Mutating a minibinder against an SMI1 / KNR4 family protein

The target is an SMI1 / KNR4 family protein from Bacillota, with this sequence: MNTQEIVKTIETNESIGLSEKDIADFEKEINWHFPAAYREILIAVDGGYGKIGDFYIDFWSLNDIIFYYEDIEDLDGLIPFASDGCGIAFAFDKKSEEIVSIPMDCLERNYAKIIAVNYDDFIDRLCLHKLQY

The starting design is a minibinder of 91 residues: STPSERALAYDLQAVVDVASKKTVEELIEALRRIMEKFAGDESTFKVFTKLMYMAARAIAEHLSEDEIPELYRAAFGLVAQYLQSVREARQ

Predicted complex (target, then binder):
Amino acid sequence: MNTQEIVKTIETNESIGLSEKDIADFEKEINWHFPAAYREILIAVDGGYGKIGDFYIDFWSLNDIIFYYEDIEDLDGLIPFASDGCGIAFAFDKKSEEIVSIPMDCLERNYAKIIAVNYDDFIDRLCLHKLQY
Amino acid sequence: STPSERALAYDLQAVVDVASKKTVEELIEALRRIMEKFAGDESTFKVFTKLMYMAARAIAEHLSEDEIPELYRAAFGLVAQYLQSVREARQ
């Protein structure tokens, strides 16, 4: 499932996506870049939720990503960007390319579990019904 | 823990304690009133997110599979509003 198929599947919280500048400003502030395929979702829509394969996923708006990243100190370079709607967040690891899961009531690096080697692998696992977290 | 942190935990537990007797809409409204009570209160800043999601997890045990995402989306929004309210109060 490519980015455009994902965008068509999810219900958006906003009617329009973000500009390149909005995304780039945050990336510059934290000296890190979102994976290219994920960046395309933010440009197309700014937050949205639905089912991909058997998994409910709620992609967060950039504004909410920023709030959680900047205000929750124990994340230690993890950048939550989505959740499963059942109390688990999914995050980029700024220190690697990996994707992790974290319980929403324990947003700390010590409780993070590696679930994919990168974002593209994470999406592949979602689409193939192979994500374990 | 501080007195404010204990008050927050107490209020959230009261919602958990009635979760089996309320609709998801009523439970979300109760959580919203708690967030409003602590809005701008820096003394709960370090624990609010954790305590809200602990309460959401306990409440979810009494909800159907269709209701659980609705609860967590509401909790997510309430945490975001609380964090923003503390940022605004610091200015």

Every structure and binding verdict here is a prediction drawn from a modelled interface, not a measurement.

The K50L variant is compared with the starting design, and its predicted binding is far worse. Lys50, in helix 3 of the binder, only grazes the target's loop residue Asp105, yet with leucine in its place the binder has no reliable modelled position on the target. So light a contact hardly explains so large a loss, although a positive charge near an aspartate may help even without close packing. The starting design remains the working design.

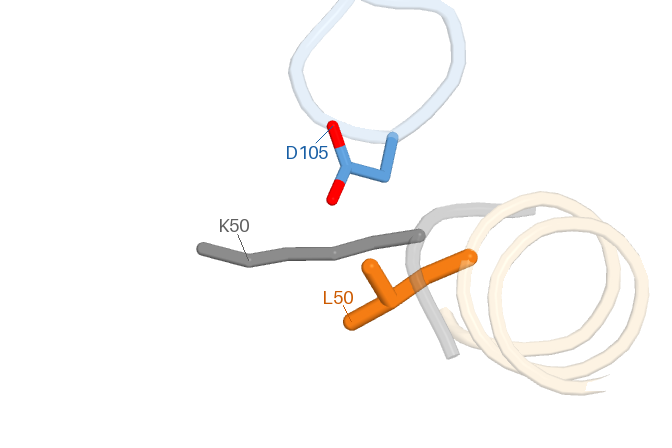
K50L beside target Asp105, with the old side chain in gray, the new one in orange and the target residue in blue. The close-ups each come from a single predicted structure, whose polar contacts are dashed; the text counts only contacts that most of the models share.

If R73Y is introduced, the predicted verdict is a large impairment of binding. The binder's Arg73, in helix 4, rests against Tyr49 in a strand of the target. The tyrosine variant cannot be placed with confidence, so there are no new contacts to interpret. A rigid, neutral ring may be a poor substitute for the long, flexible, charged arginine, which stays.

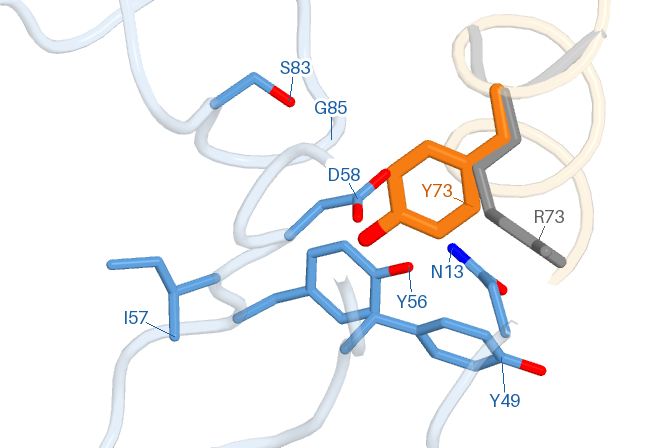
R73Y laid onto the earlier design's pose, with target residues including Tyr49, Tyr56 and Asp58.

K50T, applied to the working design, is predicted to yield a far looser binder. The light touch of the binder's Lys50 on target Asp105 again gives way to a complex of uncertain arrangement. Threonine is small and polar whereas leucine is hydrophobic, so their shared result suggests that something both lack, such as lysine's charge or reach, matters here. Lys50 is kept.

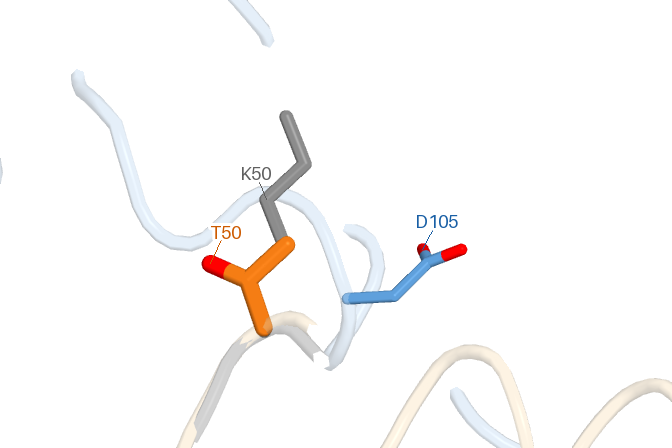
K50T, shown with target Asp105.

The next mutation is F45K, and the resulting binder is expected to be tighter than the working design. Phe45, in a binder loop, lies against Asp71 in a target helix, pairing a nonpolar ring with a carboxylate. Lysine preserves that packing and adds a salt bridge to the same aspartate. Its hydrocarbon stem can still provide contact while its tip answers the negative charge, which probably accounts for the gain. F45K is carried forward.

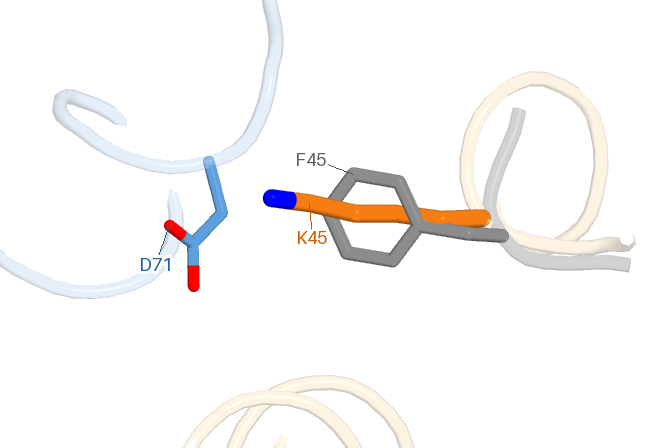
F45K, shown with target Asp71.

Modelled binding after Y53F is far better than that of the working design. Tyr53, in binder helix 3, packs against the target's Met104 and Asp105 and forms a hydrogen bond with target Tyr68. Phenylalanine gives up the bond but keeps the packing, and elsewhere the binder's Arg73 gains contact with target Asp58. A hydroxyl must shed water to enter an interface, and its hydrogen bond may not have repaid that cost, though the contacts alone do not explain the size of the gain. Y53F joins F45K in the working design.

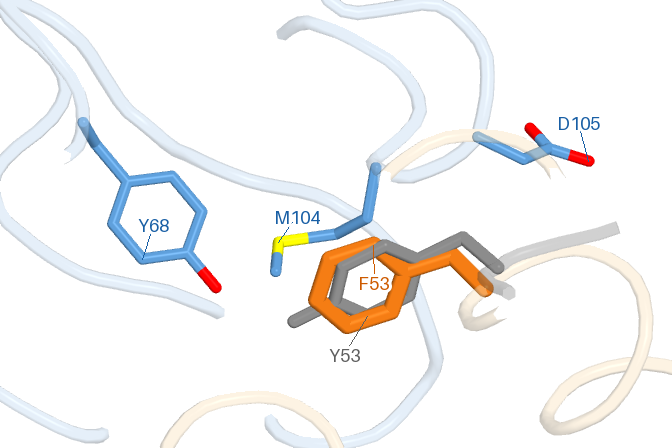
Y53F among target Tyr68, Met104 and Asp105.

The K50Y variant is set against this working design, and its binding is predicted to be worse. The binder's Lys50 now brushes both Asp105 and Cys106 of the target, whereas tyrosine brushes only Asp105. Elsewhere, binder Leu83 meets target Phe67, and the salt bridge from binder Lys45 to target Asp71, which comes and goes between models, reappears. Neither offsets the change. As with leucine and threonine, losing the positive charge near the target's Asp105 is a plausible cause, and the mutation is dropped.

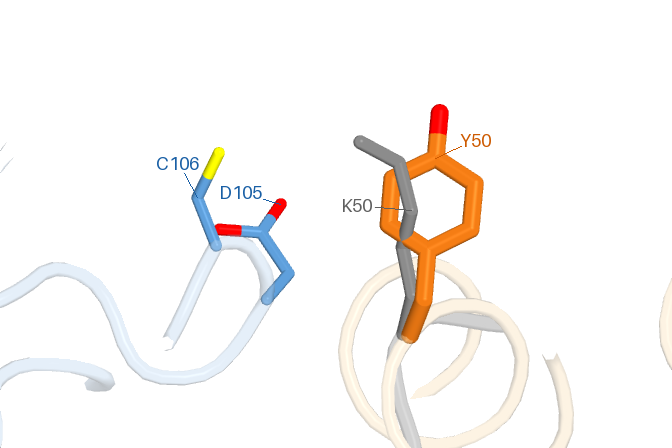
K50Y, shown with target Asp105 and Cys106.

If A9E is introduced, the computed verdict for binding is essentially no change. Ala9 sits in binder helix 1 and makes no lasting contact with the target, and neither does the glutamate that replaces it. An added negative charge seems to matter little when it has no partner across the interface. The working design keeps Ala9.

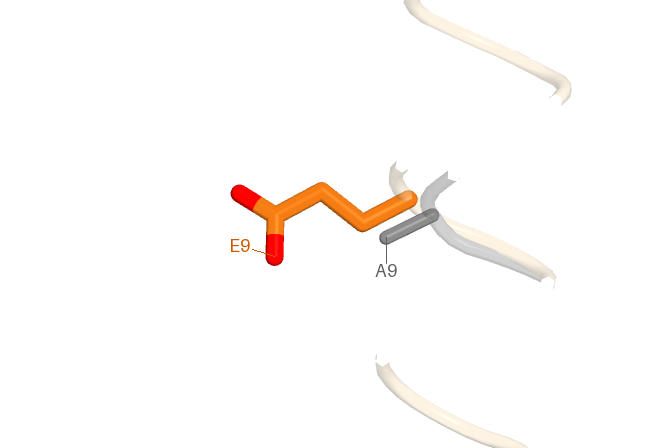
A9E, with no target residue close enough to be drawn.

Y72L yields a far looser binder in the prediction. Tyr72, in binder helix 4, lies across the target loop formed by Gly85, Cys86 and Gly87. Glycines leave the backbone exposed, offering a surface that suits a flat aromatic ring. The shorter, branched leucine finds no stable contact, and the binder shifts on the target. Binder Ile68, Arg73 and Phe76 lose their packing against target Cys86, Asp58 and Asp64 respectively, while Phe76 picks up target Met104. Tyr72 appears to anchor the helix, and it is retained.

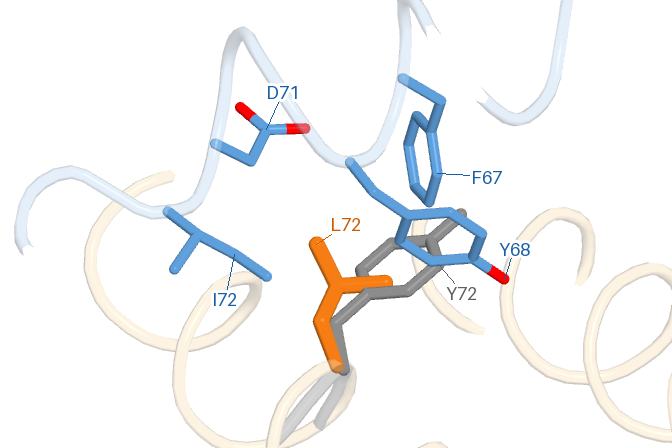
Y72L with the old binder laid onto the new pose, shown with target Phe67, Tyr68, Asp71 and Ile72.

With L83E under evaluation, the resulting binder is predicted to be far looser than the working design. Leu83, further along binder helix 4, sits against target Asp71. Glutamate still touches that residue but brings a negative charge close to it, and binder Arg73 loses contact with target Asp58. Placing a charged group where a hydrophobic one packed is probably costly, and repulsion would add to the penalty. Leu83 stays.

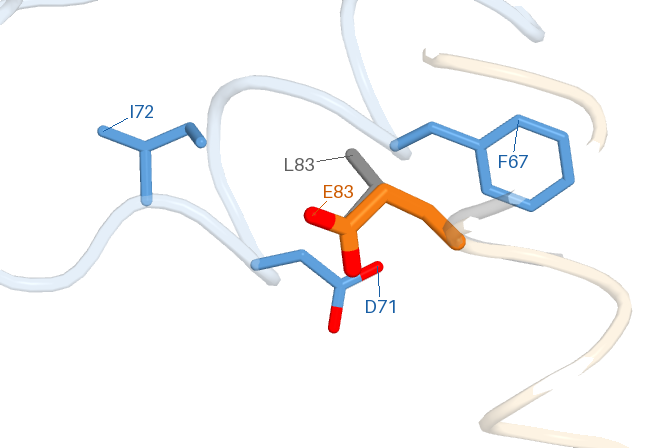
L83E near target Phe67, Asp71 and Ile72.

Predicted binding after P69L is on par with that of the working design. Pro69, in binder helix 4, contacts Tyr56 in a target strand. Leucine maintains this contact and also reaches target Gly85. Elsewhere, binder Lys45 bridges to target Asp71 and binder Leu83 meets target Phe67, while binder Arg73 parts from target Asp58. Either nonpolar side chain seems to serve, and the extra contacts bring no clear benefit. The working design keeps Pro69.

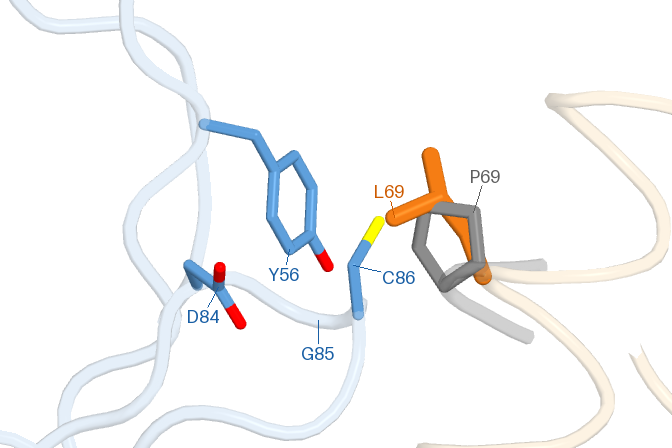
P69L, shown with target Tyr56, Asp84, Gly85 and Cys86.

The P69S variant is weighed against the working design, and its modelled binding is far worse. Serine gives up proline's packing against target Tyr56 and only skims target Gly85. The binder's Arg73 also loses its hydrogen bond to that tyrosine and its contact with target Asp58. Binder Lys45 and Leu83 make the same gains as in P69L, so they are unlikely to explain the difference. Together, the two variants suggest that position 69 needs enough nonpolar surface to cover the tyrosine, whether or not proline supplies it. P69S is set aside.

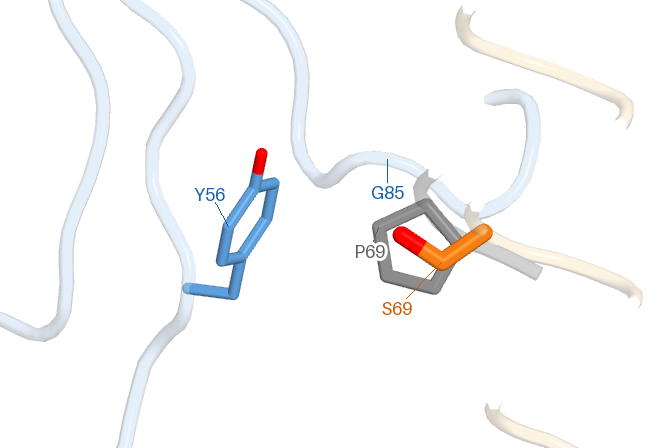
P69S, shown with target Tyr56 and Gly85.

If L83R is introduced, binding is expected to be greatly impaired. Where the binder's Leu83 simply rests against target Asp71, arginine adds a salt bridge to it, touches target Phe67 and forms a hydrogen bond with that residue's backbone. Binder Phe76 reaches target Met104 but loses its backbone hydrogen bond to target Tyr68, and binder Arg73 leaves target Asp58. The new contacts look favorable and do not explain the result. Since both charges fare badly here, the position probably prefers a compact hydrophobic side chain. Leu83 remains.

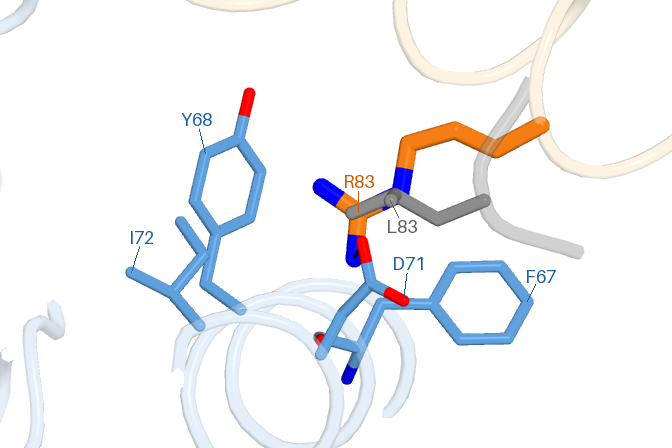
L83R near target Phe67, Tyr68, Asp71 and Ile72.

R73N, applied to the working design, is predicted to give a much weaker binder. The binder's Arg73 lies against target Tyr49 and Asp58 and forms a hydrogen bond with target Tyr56, all of them strand residues. Asparagine retains just a faint contact with Asp58. Binder Pro69 also comes away from target Tyr56, although the salt bridge from binder Lys45 returns. Asparagine can form hydrogen bonds, but it seems to lack the reach and charge suited to this surface. Arg73 is kept.

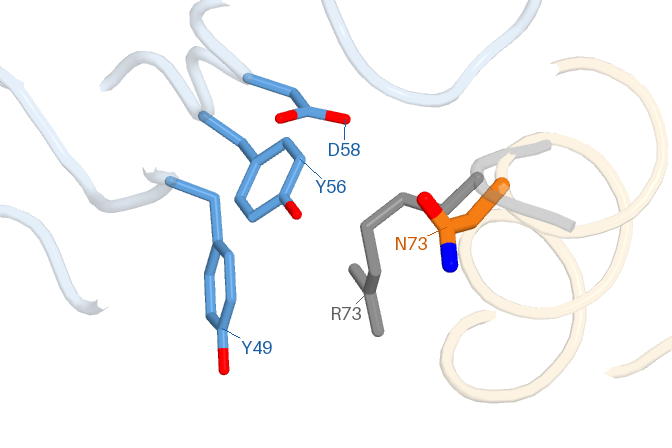
R73N, shown with target Tyr49, Tyr56 and Asp58.

R73Y is now evaluated alongside F45K and Y53F, and the modelled binder is far looser than the working design. Like asparagine, tyrosine only grazes target Asp58, and binder Pro69 separates from target Tyr56. Binder Lys45 bridges to target Asp71 and binder Leu83 meets target Phe67, without making up the loss. Bulk alone apparently cannot replace arginine's flexible stem and positive tip, so the working design is unchanged.

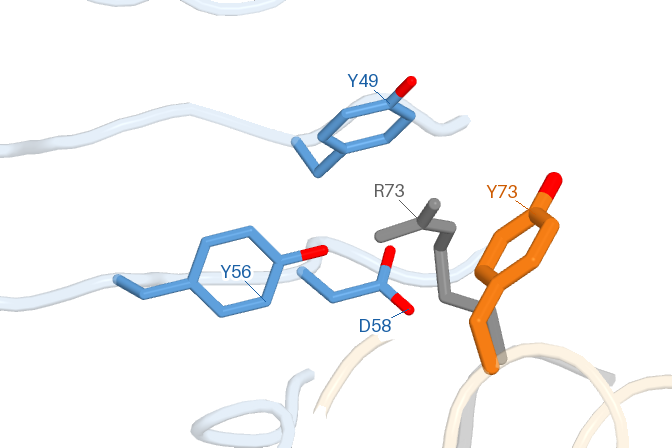
R73Y, shown with target Tyr49, Tyr56 and Asp58.

Computed binding after R87P is far worse than that of the working design. Arg87, late in binder helix 4, lies against target Phe67 and forms salt bridges with target Glu70 and Asp71. Proline keeps none of this, and although the binder's Lys45 regains its salt bridge, binder Glu88 now sits near the similarly charged target Glu70. Attraction probably gives way to repulsion, and proline may also distort the helix. Arg87 stays.

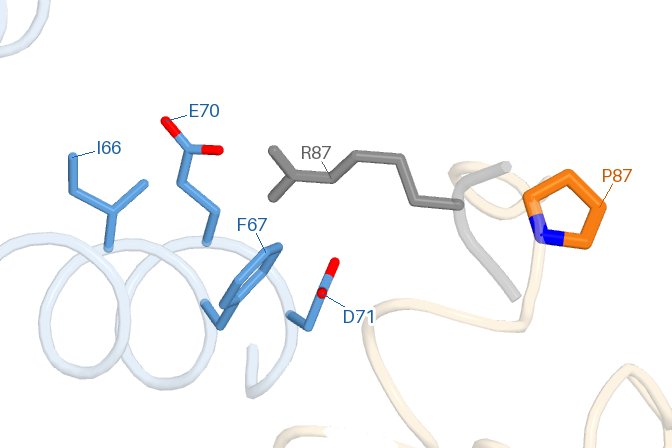
R87P near target Ile66, Phe67, Glu70 and Asp71.

The F76K variant is compared with the working design, and its predicted binding is better. Phe76, in binder helix 4, packs against target Trp60, Asp64 and Tyr68, with a backbone hydrogen bond to the last. Lysine preserves all of these, reaches target Met104 and forms salt bridges with target Asp58 and Asp64. Binder Ala80 also settles against target Asp64 and Tyr68, and binder Leu83 against target Phe67. As at position 45, lysine seems to supply the packing while pairing with charges that a ring cannot. F76K is carried forward.

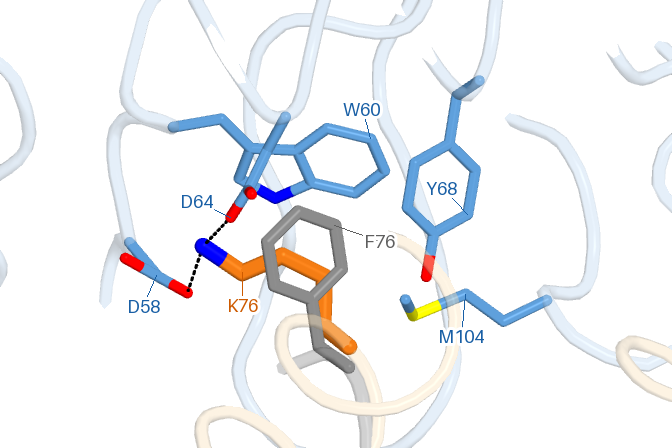
F76K among target Asp58, Trp60, Asp64, Tyr68 and Met104.

If I68L is introduced, predicted binding stays about the same. Ile68, in binder helix 4, rests on the target's loop residue Cys86, whereas leucine only brushes target Gly85 and Cys86. The two side chains are alike in size and hydrophobicity, and the lighter contact appears to cost little. The working design keeps Ile68.

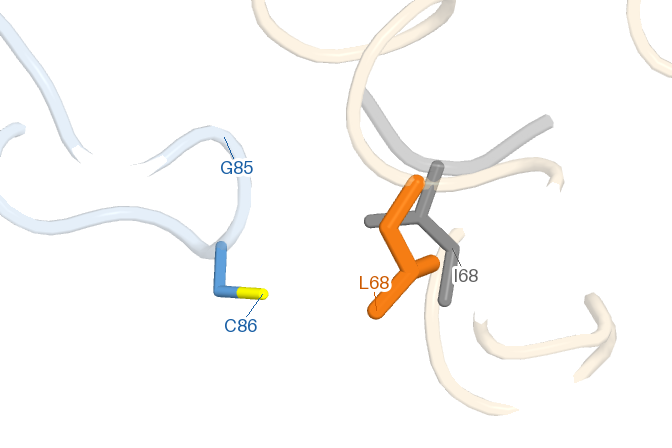
I68L, shown with target Gly85 and Cys86.

The best design of the series carries F45K, Y53F and F76K. Its interface is modelled with confidence, and it is predicted to bind far better than the starting design. Its sequence is: STPSERALAYDLQAVVDVASKKTVEELIEALRRIMEKFAGDESTKKVFTKLMFMAARAIAEHLSEDEIPELYRAAKGLVAQYLQSVREARQ

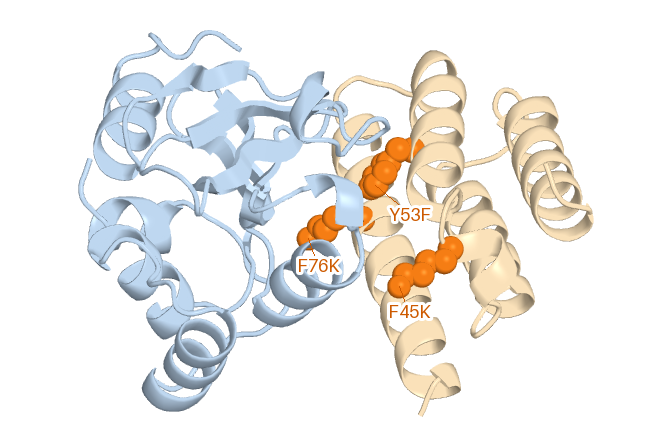
The whole final complex, with the target in pale blue, the binder in pale orange and the side chains changed by F45K, Y53F and F76K as orange spheres.

The predictions favor a binder that meets this acidic target with long, positively charged side chains. Binder Lys45 and Arg87 pair with target Asp71, and Arg87 also with target Glu70. Binder Lys76 bridges target Asp58 and Asp64, while binder Arg73 spans the target's strand residues. Binder Lys50 and Arg57 engage target Asp105, though Arg57 is untested.

Among these charges, the models favor aromatic or nonpolar binder residues: phenylalanine rather than tyrosine at 53 against target Met104, tyrosine at 72 across the target's glycine-rich loop, proline or leucine at 69 against target Tyr56, and leucine at 83. They argue against neutral replacements at 50 and 73, serine at 69, losing the ring at 72, proline at 87, and either charge at 83, even one that forms a salt bridge.